Client: An aspartate, the second of an adjacent pair, sits among hydrophobic side chains on my target, a helix-turn-helix protein from Alicyclobacillus.

The target sequence is: MKLSLNVPVVKQFMQKKGWNERDLARHMGISYTTVYRAMRGQRGVGGLFVKKLMCVVGGDLALDDVVIDVTLLPGGNEIQDKG

The starting nanobody is: QVQLQESGGGLVQAGGSLRLSCAVSGITISSASMYWYRQAPGKQRELVAIIFKSGNIMYADSAKGRFTISRDNTKNTVYLQMDNLKPEDTAVYYCNAIRNFREYWGQGTQVTVSS

Computed backbone of the complex, before any changes:
């Protein structure tokens, strides 16, 4: 299992809190650079990152709301738009 | 297997209302977080509303006060009630589900709001 952030969901949580990415990093107790890269898909997210994120959001969001397994193909209809 | 089928789109005058439906098969929606996205021509797909499996709800700023997401677990169906529609709401609306770390997408339904 390789995990990435469900970025739209994390962004909505941050907007509801009035937080920027530095605020999220501060509340998670991790570096801004780690949050910056995870929010842009420039890194996968490890178990420690996920644990710290859930400490911040776990009252409002479940684990599978905030991460997606990138080794799984999307189900249902194709989401790619060929334009 | 898992299928999400949107319906209820169409042509409506500005100020009007539409109710979109997303009928789901292959998973139970009470065990999934359900999303509405929309995509206007030439624009990136954007989040509209979420109903989490917990029952908690979030709206994008563009939807607040005008749109209402809900679900009927008996019918395994998610709804988006859209009121006071504006031409800028014109888009293809997509139903999306996340369950057990996997995404599922519907094919979309067209909403066109004329002035």
């Amino acid at each position: 299992m390789k995990l990435s952030l469900n970025v739209p969901v994390v962004k909505q949580f941050m907007q509801k809190k009035g937080w920027n990415e530095r605020d999220l990093a501060r509340h998670m107790g991790i570096s801004y650079t780690t949050v910056y890269r995870a929010m842009r898909g420039q890194r996968g997210v490890g178990g420690l990152f996920v644990k710290k994120l859930m400490c911040v959001v776990g009252g409002d969001l479940a684990l599978d709301d905030v991460v997606i397994d990138v080794t799984l193909l999307p189900g249902g209809n194709e989401i790619q738009d060929k334009g | 297997q898992v299928q999400l089928q949107e319906s209820g789109g169409g042509l409506v005058q500005a100020g009007g209302s539409l109710r979109l439906s997303c009928a789901v098969s292959g998973i139970t929606i009470s065990s999934a977080s359900m999303y509405w996205y929309r995509q206007a021509p030439g624009k990136q797909r954007e989040l509209v509303a979420i109903i989490f499996k917990s029952g908690n709800i979030m709206y994008a700023d563009s939807a607040k006060g005008r749109f209402t997401i809900s679900r009927d677990n008996t019918k395994n169906t998610v709804y988006l009630q859209m009121d006071n529609l504006k031409p800028e709401d014109t888009a293809v609306y997509y139903c999306n589900a996340i369950r057990n770390f996997r995404e599922y997408w519907g094919q979309g339904t067209q909403v066109t709001v004329s002035s």

How do they meet?

Consultant: That aspartate, target D65, hydrogen-bonds to binder S33, while target D64 forms a salt bridge with binder K53. The binder's CDR3 runs along the target's strand and tail. All structures and binding effects here are computed, not measured. Numbering is sequential along each chain, not an antibody scheme. Each trial makes swaps in the template, the best binder so far.

Client: What do K53L, I98S and R99H do to affinity?

Consultant: They are predicted to lower it. In the template, K53 pairs with target D64, I98 rests on target I68, and R99 only grazes target D64. The variant cannot be placed reliably, but losing both a charge pair and a hydrophobic contact is a plausible cost.

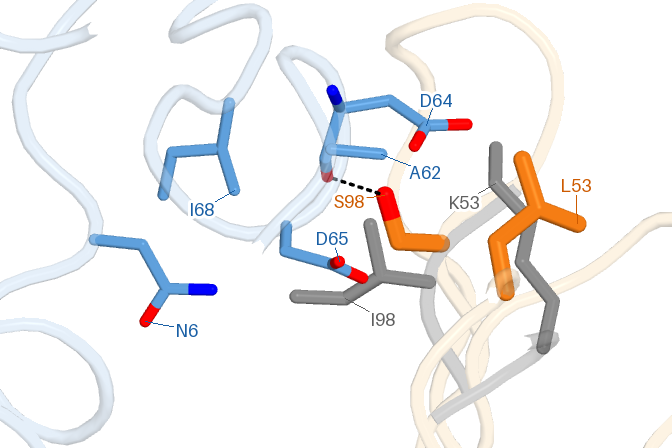
Binder swaps K53L and I98S near target D64 and I68, with old side chains gray, new ones orange and target residues blue. In every panel, a dashed line is a polar contact in that particular model; some don't hold up in repeat predictions, and the text doesn't count them.

Client: Can N56K with M58Y be regarded as beneficial?

Consultant: No, the pair is modelled as detrimental. Binder N56 brushes target D60, and binder M58 lies against target Q12. The new contacts are uncertain, though a rigid ring may fit less easily than flexible methionine.

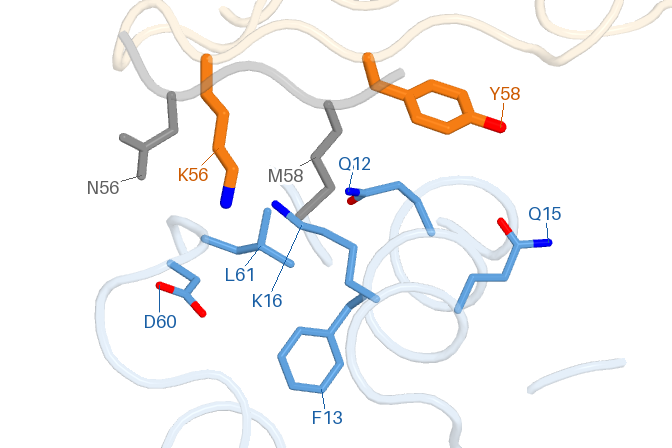
Binder swaps M58Y and N56K, with target Q12, K16 and D60.

Client: Do F52Y, K53V and Y104Q leave affinity intact?

Consultant: No, predicted affinity drops. The template's F52 covers target V9, L61 and D65, and its Y104 meets target G75. No dependable pose emerges. Valine cannot keep the salt bridge to target D64, but any of the three swaps could contribute.

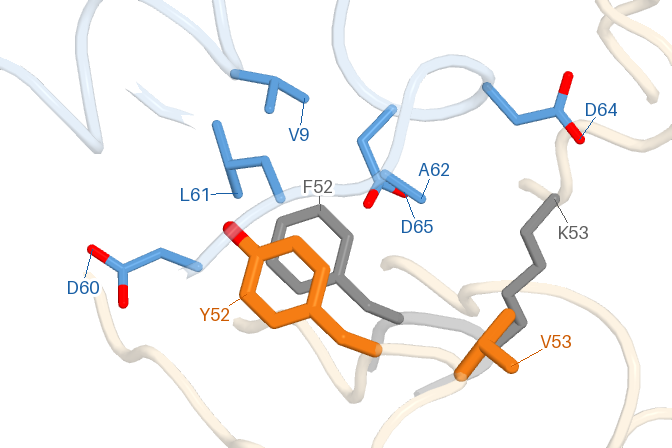
Binder swaps F52Y and K53V, with target V9, L61, D64 and D65.

Client: Is the N56M, R102F variant expected to keep, gain or lose binding?

Consultant: It is expected to lose binding. Binder R102 leans on target L72 and hydrogen-bonds to the target's L73 backbone, a bond phenylalanine's side chain cannot make. With the pose unresolved and binder N56 also changed, that explanation is tentative.

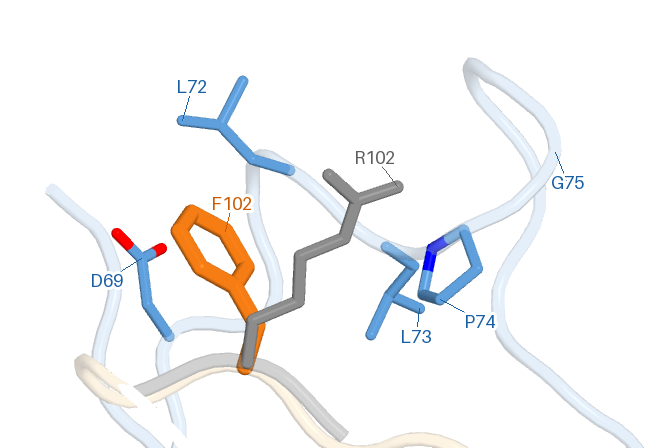
Binder swap R102F, with target L72 and L73.

Client: How would you categorise K53H with Y104N?

Consultant: Affinity-reducing, by prediction. Histidine is shorter than lysine and mostly neutral, so probably a poorer partner for target D64. Asparagine also removes the ring that meets target G75. Where either settles is unclear.

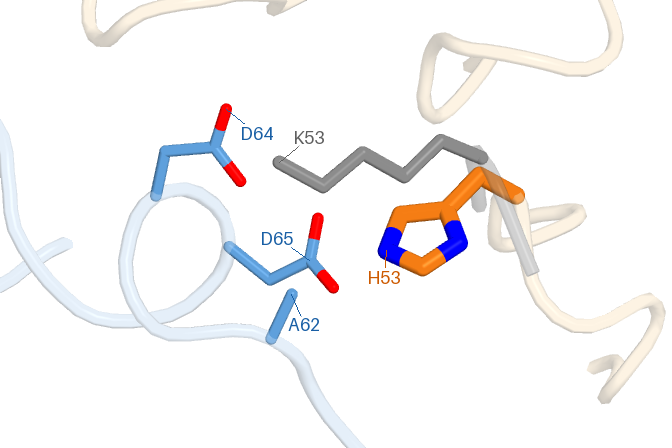
Binder swap K53H, with target A62, D64 and D65.

Client: What do S33H and R102W do to affinity?

Consultant: They lower predicted affinity sharply. The binder's small S33 bonds to target D65, and its R102 to the target's L73 backbone. Bulky rings may disrupt both links, though there is no trustworthy pose to confirm it.

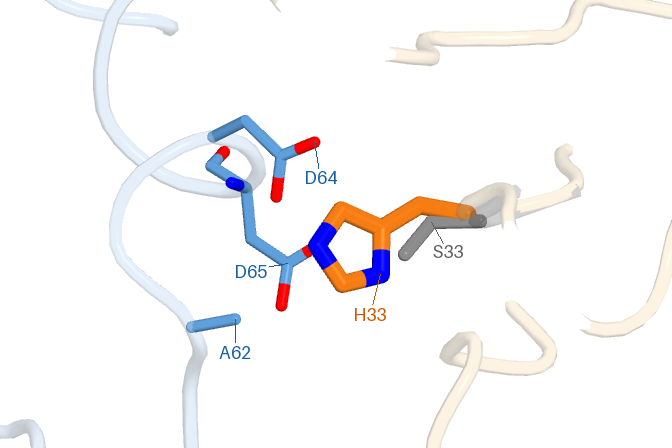
Binder swap S33H laid onto the template's pose, with target A62, D64 and D65.

Client: Can S54N with I98L be considered beneficial?

Consultant: Yes, it is predicted to be, and both swaps enter the template. Binder L98 keeps isoleucine's contact with target I68 and also reaches target D65. Binder position 54 has no consistent contact before or after. Leucine's different branching may fill the space better, but the trial does not separate the swaps.

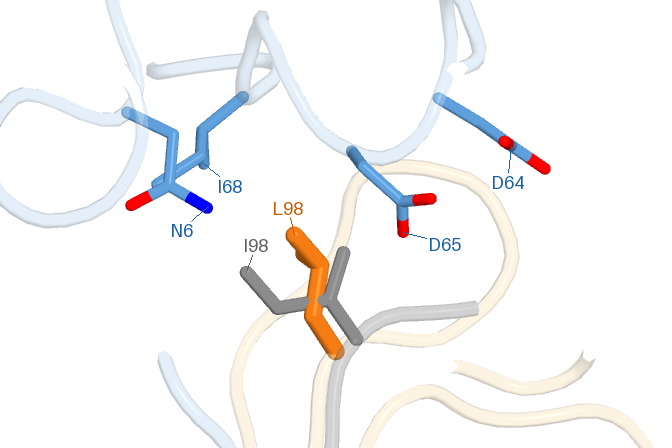
Binder swap I98L, with target D65 and I68.

Client: Does affinity survive S33K and Y104F intact?

Consultant: No, computed affinity falls steeply. Lysine might seem suited to target D65, but it may be too long for the spot where serine bonds. Phenylalanine retains the ring that meets target G75, so I suspect S33K more, without a firm pose to check.

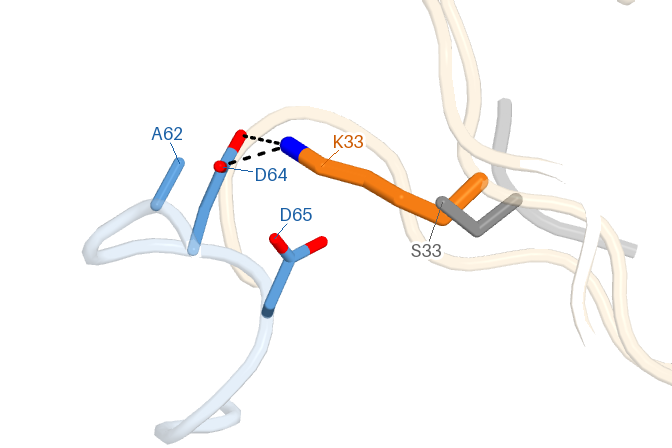
Binder swap S33K, with target D64 and D65.

Client: Should S33L, F101I and R102M keep, gain or lose binding?

Consultant: They are expected to lose a great deal. Binder F101 nestles against target L63, D64 and V67, and its backbone bonds to that of target D69. Isoleucine may cover this patch poorly, while the other swaps remove hydrogen-bonding side chains. The variant's own contacts are undetermined.

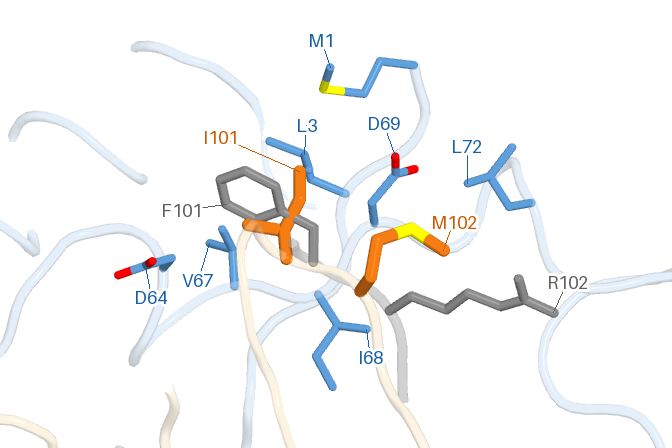
Binder swaps F101I and R102M, with target V67, D69 and L72.

Client: Categorise F52K with N100G: enhancing, reducing or neutral?

Consultant: Strongly affinity-reducing in the model, with no settled pose. Lysine puts a charge where phenylalanine meets the target's hydrophobic V9 and L61, which is probably costly. Binder N100 only skims target L72, but glycine could loosen CDR3.

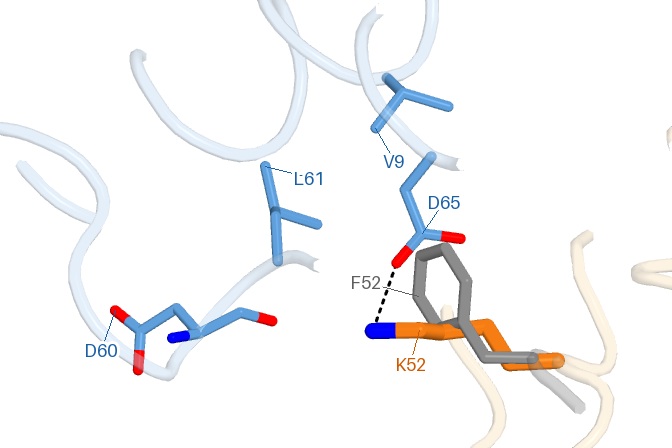
Binder swap F52K, with target V9, L61 and D65.

Client: What do F52V and E103Q do to affinity?

Consultant: They raise predicted affinity, and both join the template. Of phenylalanine's contacts, valine keeps only target L61, but binder L47 and I50 now reach target V9. Binder Y35 moves its hydrogen bond from target N6 to D65, and binder L98 lets go of target I68. Binder Q103 retains glutamate's contact with target I68 and backbone bond to target G75. Perhaps the smaller valine lets its neighbours close in, though neither swap is tested alone.

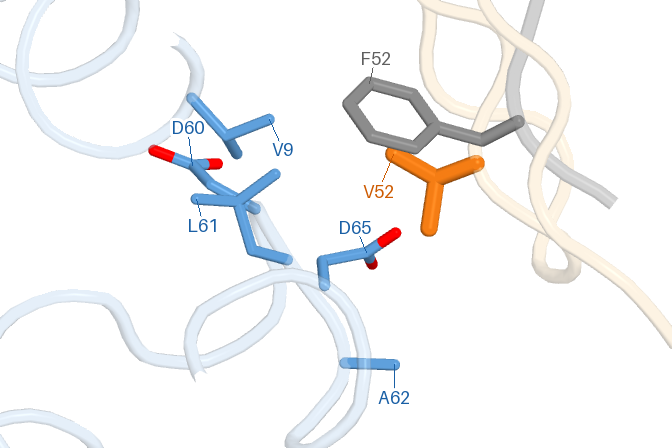
Binder swap F52V, with target V9, L61 and D65.

Client: Are L98I, R99D and Y104V beneficial together?

Consultant: Yes, by prediction, and this becomes the template. Binder residue 98, isoleucine again, trades packing against target D65 for glancing contact with target N6 and D64. Binder 99 loses its faint touch on target D64, and binder 104 leaves target G75. The pose shifts, breaking hydrogen bonds from binder R102 to target L73 and from binder Q103 and W105 to target G75. These losses do not explain the gain.

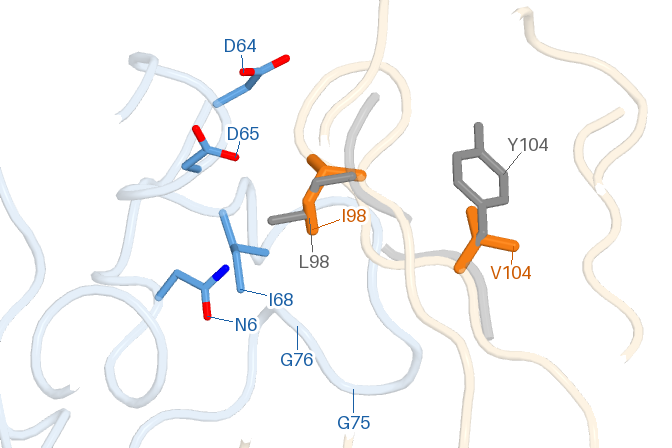
Binder swaps L98I and Y104V, with target N6, D65, I68 and G75.

Client: Do Y35H, V52I and K53V leave affinity intact?

Consultant: No, modelled affinity drops heavily. The template's Y35 touches target V9 and bonds to target D65, its V52 meets target L61, and its K53 lies along target A62 to reach D64. The new arrangement is uncertain, but links to both aspartates may suffer at once.

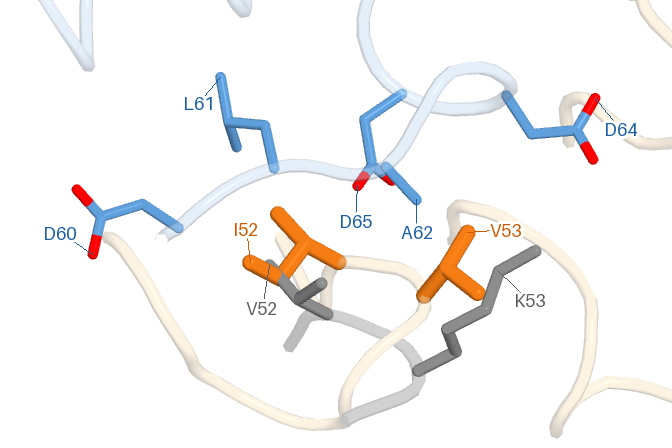
Binder swaps V52I and K53V, with target L61, A62 and D64.

Client: Would Y35R, Y59S and F101I keep, gain or lose binding?

Consultant: A large loss is expected, with no reliable placement. The binder gives up the rings covering target V9 and the target patch around L63 and V67, which may be the cause. Binder Y59 bonds to target Q12 through its backbone, something serine could in principle preserve.

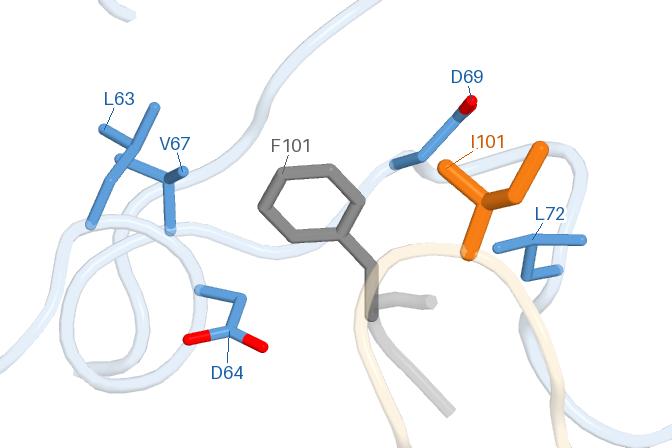
Binder swap F101I, with target L63, D64, V67 and D69.

Client: Which category fits I50V, N56R and M58Y?

Consultant: Markedly affinity-reducing, as computed. The template's I50 contacts target V9 and Q12, its N56 bonds to the target's G59 backbone, and its M58 fits among target Q12, K16 and L61. Shrinking one and enlarging two may spoil that fit, though the new contacts are unknown.

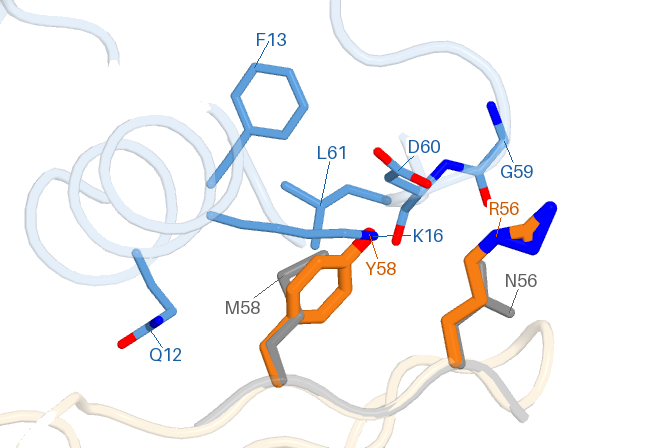
Binder swaps M58Y and N56R laid onto the template's pose, with target Q12, K16, G59 and L61.

Client: What do M58R and R102Y do to affinity?

Consultant: They are predicted to lower it greatly. Binder R102 now hardly reaches target L72, so suspicion falls on M58R, which would put positive charge near target K16 and hydrophobic L61. Without a credible pose, that remains an inference.

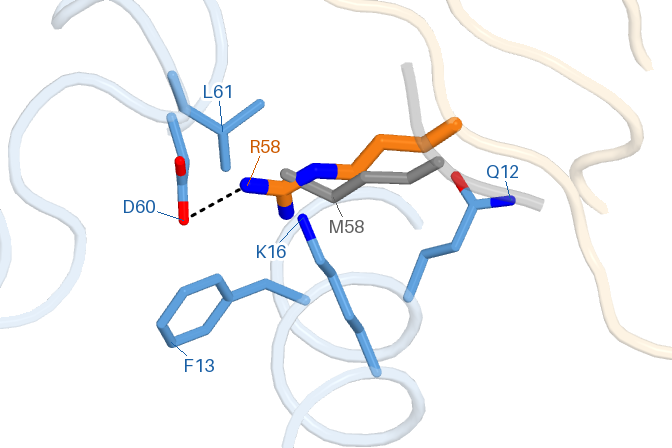
Binder swap M58R, with target Q12, K16 and L61.

Client: Which design comes out best overall?

Consultant: The template carrying F52V, S54N, R99D, E103Q and Y104V, with I98 restored. It is predicted to bind far better than the start, and its interface is modelled with confidence.

Its sequence is: QVQLQESGGGLVQAGGSLRLSCAVSGITISSASMYWYRQAPGKQRELVAIIVKNGNIMYADSAKGRFTISRDNTKNTVYLQMDNLKPEDTAVYYCNAIDNFRQVWGQGTQVTVSS

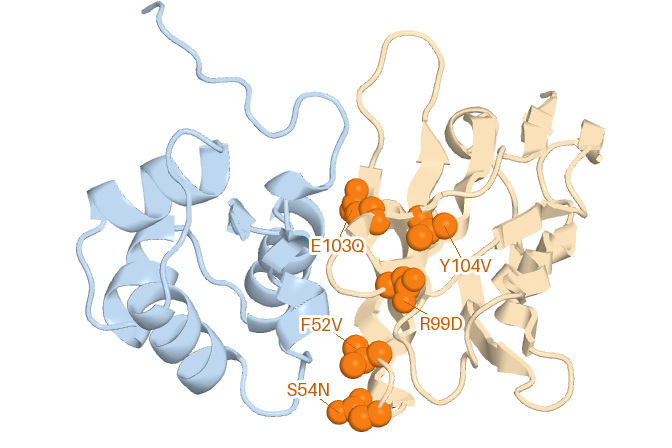
The whole final complex, target pale blue and binder pale orange, with side chains that differ from the start as orange spheres.

Client: What does this target want from a binder?

Consultant: The predictions favor well-sized partners for its aspartates: small S33 and aromatic Y35 on the binder hydrogen-bonding to target D65, and positive K53 pairing with target D64.

They also favor aliphatic binder residues, L47, I50, compact V52 and flexible M58, over the target surface around V9, Q12 and L61. At its edge, binder N54 and N56 bond to the target's G59 backbone, and the binder backbone at 59 and 60 holds target Q12. In CDR3, aromatic F101 covers target L63 and V67 and pairs backbones with target D69, while binder Q103 rests on target I68. The bonds to target L73 and G75 appear dispensable.

On the binder, the predictions argue against bulk at 33, charge at 52, losing the charge at 53, a ring or positive charge at 58, and replacing Y35 or F101. Every trial combines swaps, so each of these preferences is an inference.